The target was the ribosomal processing cysteine protease Prp from Treponema, or possibly one domain of it. Its site comprised a surface of β-strands and the adjoining loops, including both ends of the chain.

Target sequence: MLLEVGDRGQFLSAVASGHAARGTRGGDVVCAAVSVLLRTAVLGLERLGPQIEAADRGFLSFRVGGCPDSALALLCFTAEFLERGLRTLMQEYPSSVHLCVRRGVVCA

The starting binder was a nanobody of 117 residues: QVQLVESGGGLVQSGDSLRLSCTASGRISSHWIIGWYRQAPGKRRELVADILNGKPWNYADSVKGRFTISRDNTKDTVYLQMNSLKPEDTAVYYCNAHDIDLGEQYWGKGTQVTVSS

Predicted complex (target, then binder):
């Protein structure tokens, strides 16, 4: 899965596909945990109007369009929270989840 | 496993257009992120544009409004339409395909784009 973070540490986007985790030890648990983490982040960011694409068959992508100054702390927390949660899952289930973090991404 | 071949680079004048193509020789899922990076002499490789699930995903600020990424639905080919080219766009352009499930990345050999003033 992919997490994109801006040059100020703010959350920009997440992309997850759980199809590769099926049939591995704990794969169903990892899929559920990733889904809850990402969907909770979507709910926590709802006032920013996140764009959500293709949320079926274990695929989820979402992104925020901008970072007003009033949202910076929220977006920085979101990025750190998601990374910590996803890395914890990766340590427990290393064959079921892979995390790539793109840092310093410039969104328009 | 997957080979990426870029084409369409060349020498052009400022203000001209070019279209780059990236063709894959293996299976590419629509859930992969496929895109273009560029590297100018003495500079780091930077993301130019990428595409996810058939839709543009990112554009670098420096190319927004001038470049357009697209994917052929019937082929494993991704295009970069580069309009209003500037000397600052001079670089080697690399195709990248990223399997986000396995964390694997595949790189093309690159195609040179040179924009003279």

Both chains are numbered sequentially, without an antibody numbering scheme. Every structure and binding outcome was computed, with no experimental measurement. Each trial introduced mutations into the incumbent, the best binder up to that point. Because mutations came in pairs, their individual contributions could only be inferred.

## Trial 1

The N58Y+I100L variant was predicted to bind far worse than the starting design, and no reliable complex emerged. Binder Asn58 in CDR2 had hydrogen-bonded to target Glu4 and Arg63, while Ile100 in CDR3 had packed against target Met1 and Val15 and formed a backbone hydrogen bond with Met1. A bulky ring may have disrupted the polar contacts, or leucine's different branching may have fitted poorly.

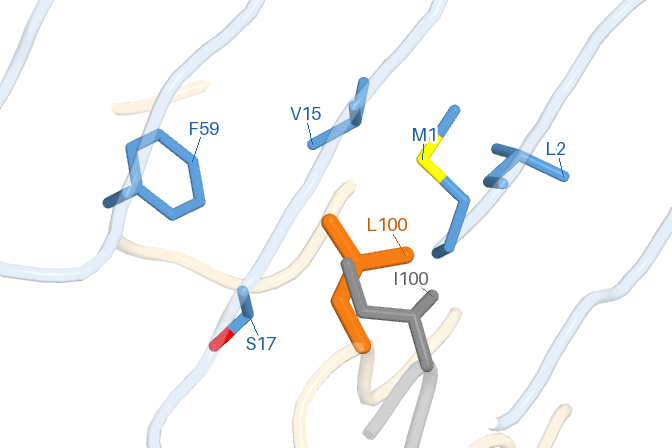
I100L is shown near target Met1, Leu2 and Val15, with the old side chain gray, the new one orange and target residues blue. Each close-up shows one of several predicted models, with close polar atoms joined by dashes; the description keeps to bonds found in a majority of the models.

## Trial 2

For I33Y+L102E, predicted binding deteriorated sharply, leaving no dependable pose. Binder Ile33 in CDR1 had only grazed target Leu2 and Arg102, and binder Leu102 in CDR3 had grazed target Ala20 and His98. Such light contacts did not explain the loss, although added bulk or charge may have been hard to accommodate.

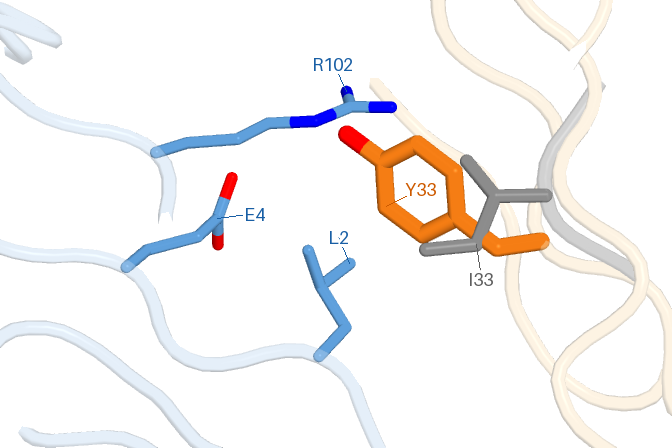
I33Y is shown with target Leu2, Glu4 and Arg102.

## Trial 3

Carrying N53A+W57Y, the nanobody was a weaker predicted binder than the incumbent. In CDR2, Tyr57 kept tryptophan's hydrogen bonds to target Glu4 and Arg63 and added one to Ser13, but no longer packed on Ser13 or Ser61. The smaller ring probably covered the strands less well. Binder Ala53 lost asparagine's marginal contact with target Phe59.

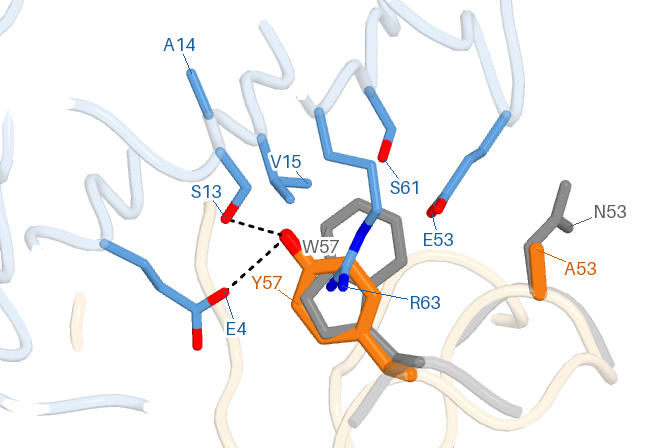
W57Y and N53A are shown with target Glu4, Ser13, Val15, Glu53 and Arg63.

## Trial 4

Set against the incumbent, N58T+G103Y was computed to bind more weakly. Binder Thr58 still hydrogen-bonded to target Glu4 but not to Arg63, suggesting that asparagine's amide bridged them better. Tyr103 in CDR3 packed on target His98, which glycine had hardly reached, but binder Ile100 lost its backbone bond to target Met1, and binder Asp101 its packing on target Ser17.

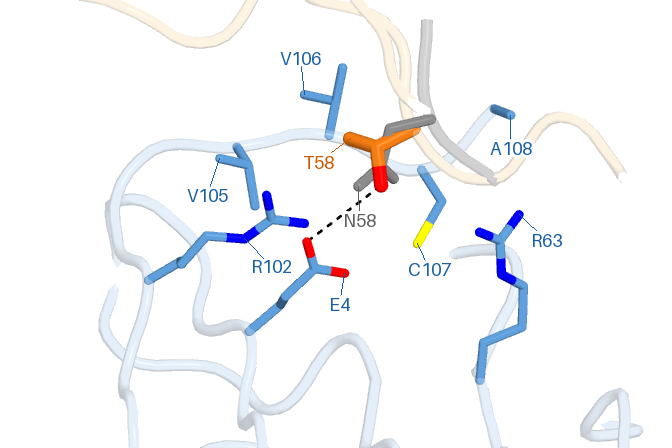
N58T is shown with target Glu4, Arg63 and Arg102.

## Trial 5

As a variant of the incumbent, K55P+D101Y was a much weaker predicted binder, with no credible binding mode. Binder Asp101 had hydrogen-bonded to target Ser17 and packed on Ser17 and Ala20, whereas Lys55 had only brushed target Glu53. Tyrosine may have crowded the target loop, or proline may have distorted CDR2.

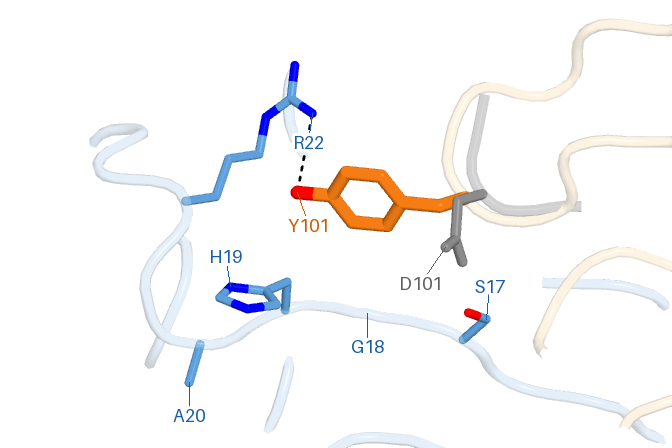
D101Y is shown with target Ser17, Gly18, His19 and Ala20.

## Trial 6

The L52S+W57F variant bound far worse in the prediction and could not be placed reliably. Binder Leu52 had packed on target Val15 and Phe59, with Trp57 also covering Val15. Serine offers little nonpolar surface, and phenylalanine cannot donate a side-chain hydrogen bond to target Glu4, so the pair probably undermined the CDR2 contact patch.

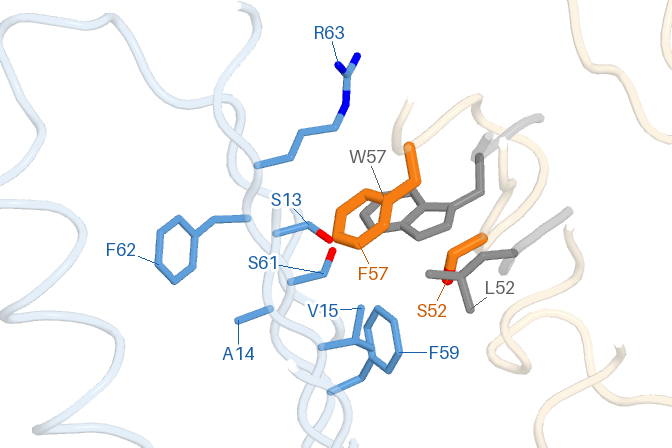
W57F and L52S are shown with target Val15, Phe59, Ser61 and Arg63.

## Trial 7

For H31Y+I100V, predicted binding improved, and the variant became the incumbent. In CDR1, histidine had packed only on target Phe59, whereas Tyr31 also reached Ala55 and hydrogen-bonded to Asp56. Its longer ring and hydroxyl plausibly suited this mixed nonpolar and acidic patch. Binder Val100 kept the backbone bond to target Met1 but packed less than isoleucine. An unfavorable approach of binder Asp50 to target Glu4 also disappeared.

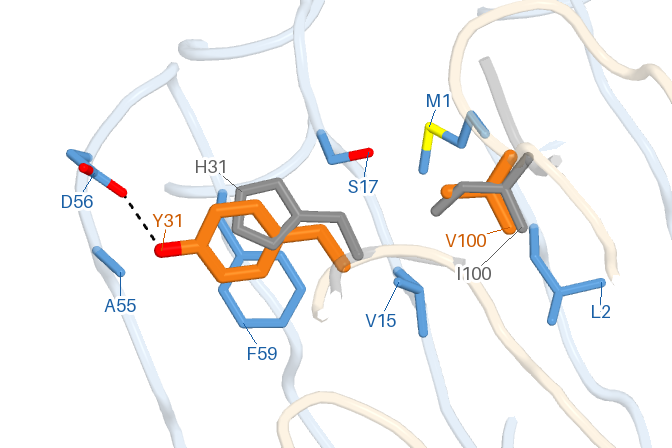
H31Y and I100V are shown with target Met1, Val15, Ala55, Asp56 and Phe59.

## Trial 8

With D101S+L102I, predicted binding was about the same, and the incumbent was retained. Binder Ser101 packed on target Ser17 but not Gly18, and Ile102 lost leucine's backbone hydrogen bond to target His98. Elsewhere, binder Tyr31 lost its bond to target Asp56, while binder Asp61 gained packing on target Val106. A negative charge at position 101 appeared dispensable.

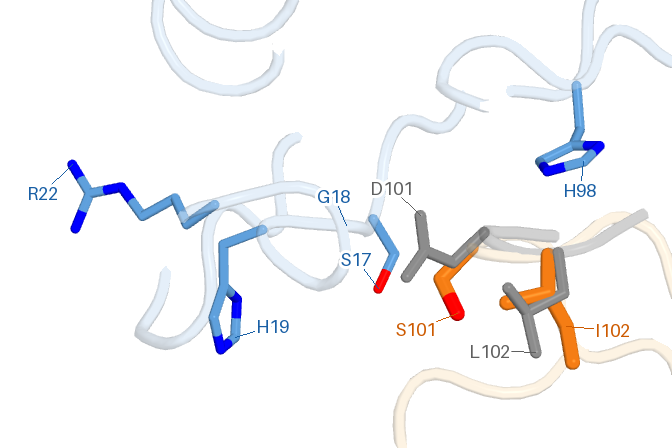
D101S and L102I are shown with target Ser17, Gly18 and His98.

## Trial 9

Y31H+L102F was a weaker predicted binder than the incumbent. The restored binder His31 kept contact with target Asp56 and Phe59 but not Ala55. Binder Phe102 packed on target Ala20 at the expense of the backbone bond to target His98, and binder Asp50 again approached target Glu4. The result was consistent with a preference for Tyr31 but did not isolate it.

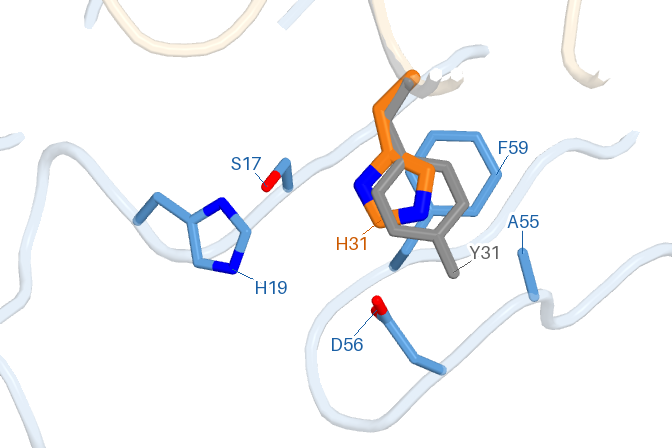
Y31H is shown with target Ala55, Asp56 and Phe59.

## Trial 10

Compared with the incumbent, I33T+Y59F was computed to bind much more weakly. Binder Thr33 gained a hydrogen bond to target Arg102, but framework Tyr37 lost its own bond to that arginine. Binder Phe59 only skimmed the target's C-terminus, where tyrosine had made no persistent contact. A polar residue at position 33 may have competed for the arginine while removing useful nonpolar surface.

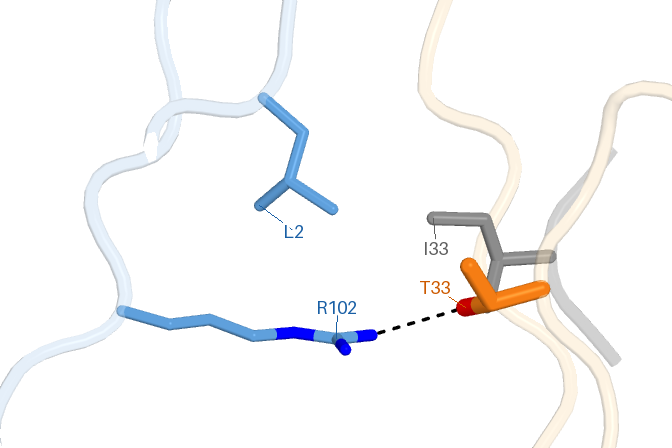
I33T is shown with target Leu2 and Arg102.

## Trial 11

H98L+G103A was a stronger predicted binder and replaced the incumbent. In CDR3, histidine had packed only on target Cys100, whereas Leu98 also reached target Leu2 and Arg102. Binder Ala103 packed along target His98, Leu99 and Cys100, and binder Asn96 gained a hydrogen bond to target Arg102. Modest nonpolar side chains probably filled the space against these strands more closely.

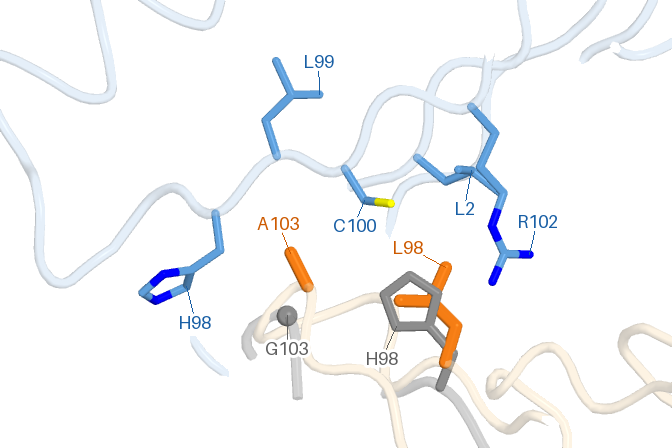
H98L and G103A are shown with target Leu2, His98, Leu99, Cys100 and Arg102.

## Trial 12

The N96H+V100D variant was predicted to bind far worse, and its placement was unreliable. Binder Val100 had by now packed against target Met1, Val15 and Ala16, a nonpolar setting where burying a carboxylate would probably be costly. Histidine at binder position 96 may also have disturbed the hydrogen bond to target Arg102.

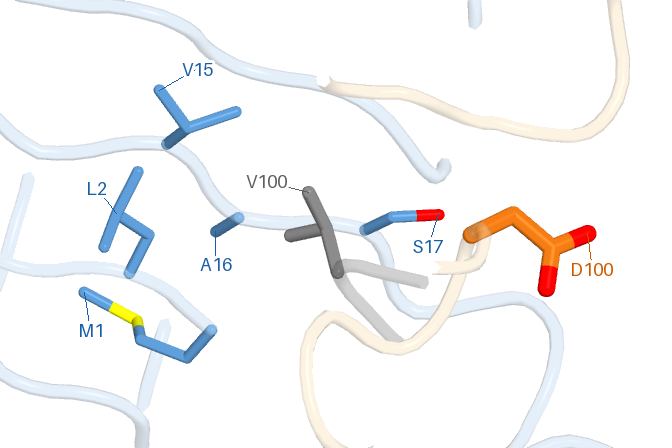
V100D, laid onto the earlier design's pose, is shown with target Met1, Val15 and Ala16.

## Trial 13

For L98S+A103P, modelled binding fell steeply. Binder Ser98 lost leucine's packing and scarcely reached target Arg102, while Pro103 packed only on target His98. Binder Asn96 also lost its bond to target Arg102. New hydrogen bonds from binder Asp101 to the target backbone apparently did not compensate for the lost nonpolar contact.

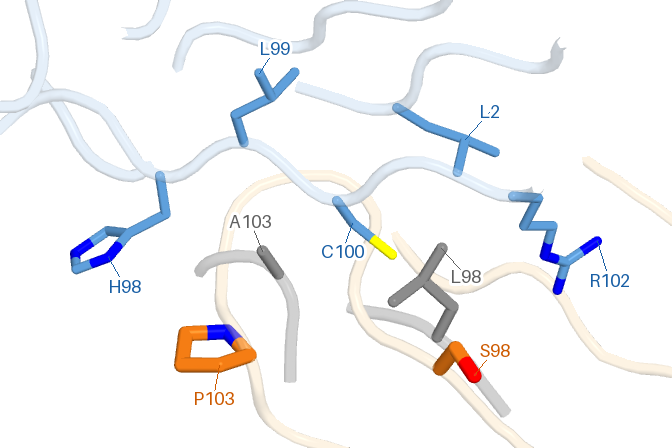
A103P and L98S are shown with target Leu2, His98, Cys100 and Arg102.

## Trial 14

Carrying I33Y+W57Q, the nanobody was a far weaker predicted binder, without a trustworthy pose. Glutamine can hydrogen-bond but lacks the broad ring that binder Trp57 had laid over target Ser13, Val15, Ser61 and Arg63. Tyr33 had also appeared in Trial 2, so either mutation could have been responsible.

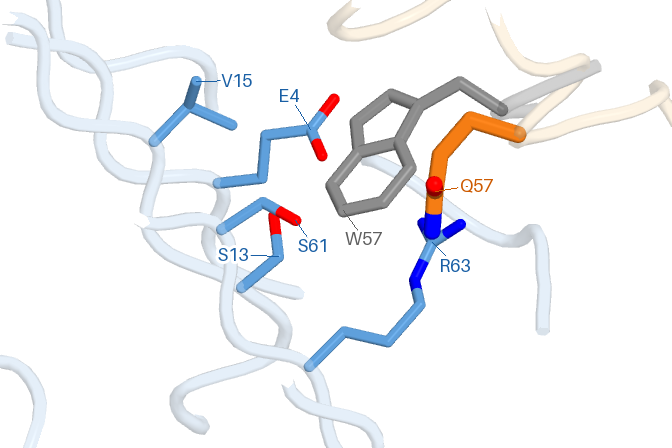
W57Q, laid onto the earlier design's pose, is shown with target Glu4, Val15, Ser61 and Arg63.

## Trial 15

Against the incumbent, N53K+A103I was computed to bind more weakly. Binder Lys53 packed on target Phe59 but lost asparagine's hydrogen bond to target Glu53, and the salt bridge from binder Lys55 to that glutamate also vanished. Binder Ile103 touched the same residues as alanine, suggesting that its extra bulk added little, and binder Asn96 lost its bond to target Arg102.

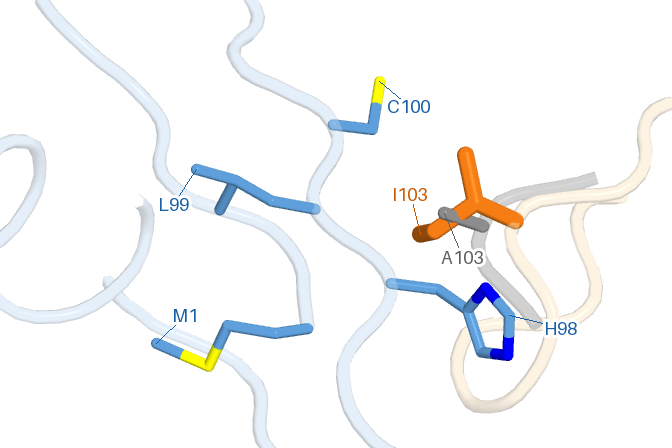
A103I is shown with target His98, Leu99 and Cys100.

## Trial 16

I33D+L98V was a much weaker predicted binder than the incumbent. Binder Asp33 packed on target Leu2 and formed a salt bridge with Arg102, which the shorter binder Val98 no longer reached. Binder Asn53 and Trp57 lost their hydrogen bonds to target Glu53 and Glu4, respectively. The salt bridge may not have repaid the cost of placing a charge beside nonpolar residues.

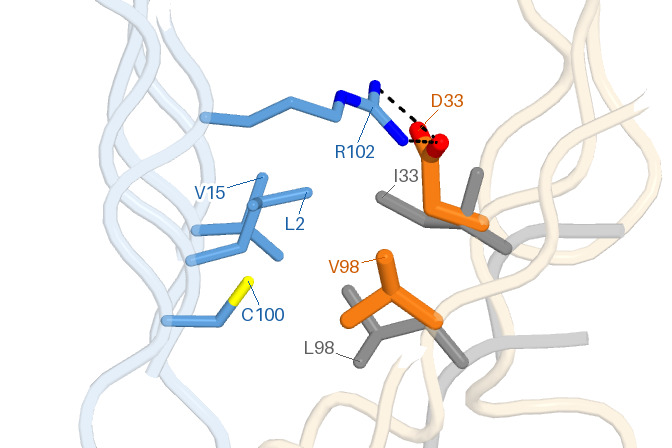
L98V and I33D are shown with target Leu2, Val15, Cys100 and Arg102.

## Trial 17

The I33Q+K55R variant bound far worse in the prediction. Binder Arg55 preserved the salt bridge with target Glu53, and Gln33 hydrogen-bonded to target Arg102. Packing was lost between binder Tyr31 and target Ala55, and between binder Trp57 and target Ser13. These changes only partly explained so large a decline, but polarity at position 33 again appeared unfavorable.

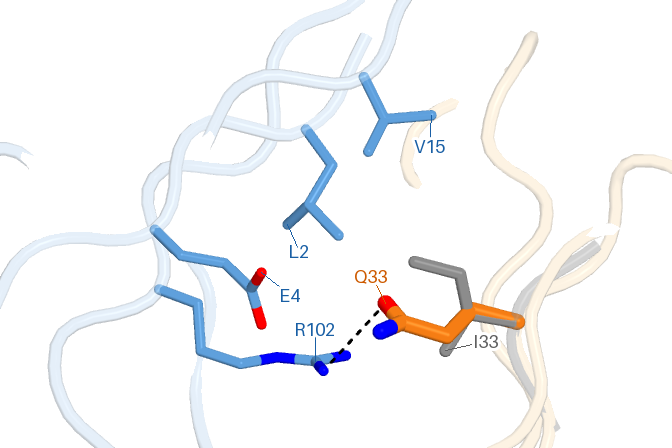
I33Q is shown with target Leu2, Val15 and Arg102.

## Trial 18

For I33L+D101Q, predicted binding improved, and both mutations were kept. Binder Leu33, like isoleucine, only lightly touched target Leu2 and Arg102. Aspartate at binder position 101 had hydrogen-bonded to target Ser17 and the backbone of His19 and Ala20, whereas Gln101 packed along Ser17, Gly18 and His19 and hydrogen-bonded to His19. The longer, neutral amide may have suited this loop, although the contacts did not clearly account for the gain.

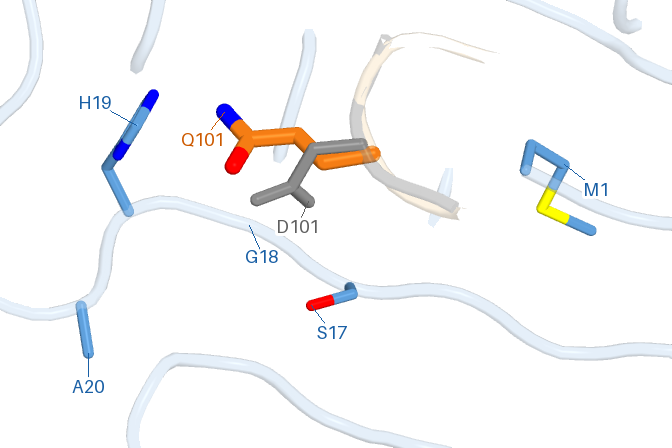
D101Q is shown with target Ser17, Gly18, His19 and Ala20.

## Final design and preferences of the target

The best design combined H31Y+I33L+H98L+I100V+D101Q+G103A. It was predicted to bind far better than the starting nanobody, with a confidently modelled interface.

Final sequence: QVQLVESGGGLVQSGDSLRLSCTASGRISSYWLIGWYRQAPGKRRELVADILNGKPWNYADSVKGRFTISRDNTKDTVYLQMNSLKPEDTAVYYCNALDVQLAEQYWGKGTQVTVSS

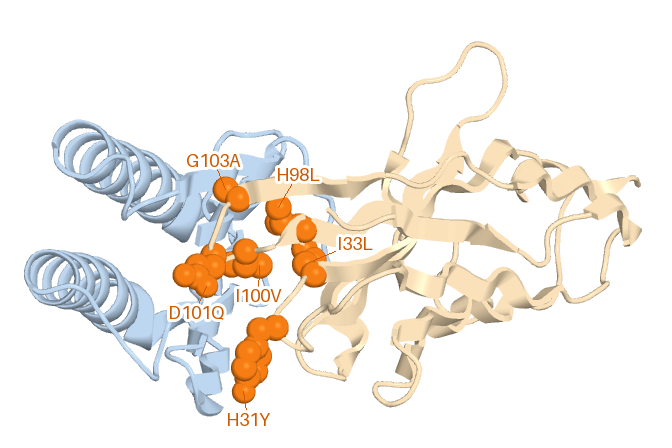
The final complex is shown with the target pale blue, the binder pale orange and side chains that differ from the start as orange spheres.

In CDR2, the predictions favored a broad aromatic Trp57 and an aliphatic Leu52 around target Val15, an amide at position 58 bridging target Glu4 and Arg63, and Asn53 and Lys55 engaging target Glu53. In CDR1, they favored Tyr31 against target Ala55, Asp56 and Phe59, with leucine or isoleucine at position 33.

In CDR3, they favored Leu98 against target Leu2 and Cys100, a small Ala103 along target residues 98–100, and a compact, nonpolar Val100 with its backbone bonded to target Met1. Binder position 101 accepted serine, aspartate or glutamine beside the target's Ser17 loop. Target Arg102 was served by hydrogen bonds from binder Tyr37, Asn96 and Gln105.

Although no mutation was tested alone, the predictions argued against replacing Trp57, shortening Leu98, putting charge at position 100, or placing polar or aromatic residues at position 33. They also disfavored bulky residues or proline at position 103. An added hydrogen bond or salt bridge repeatedly accompanied weaker predicted binding when existing contacts were lost.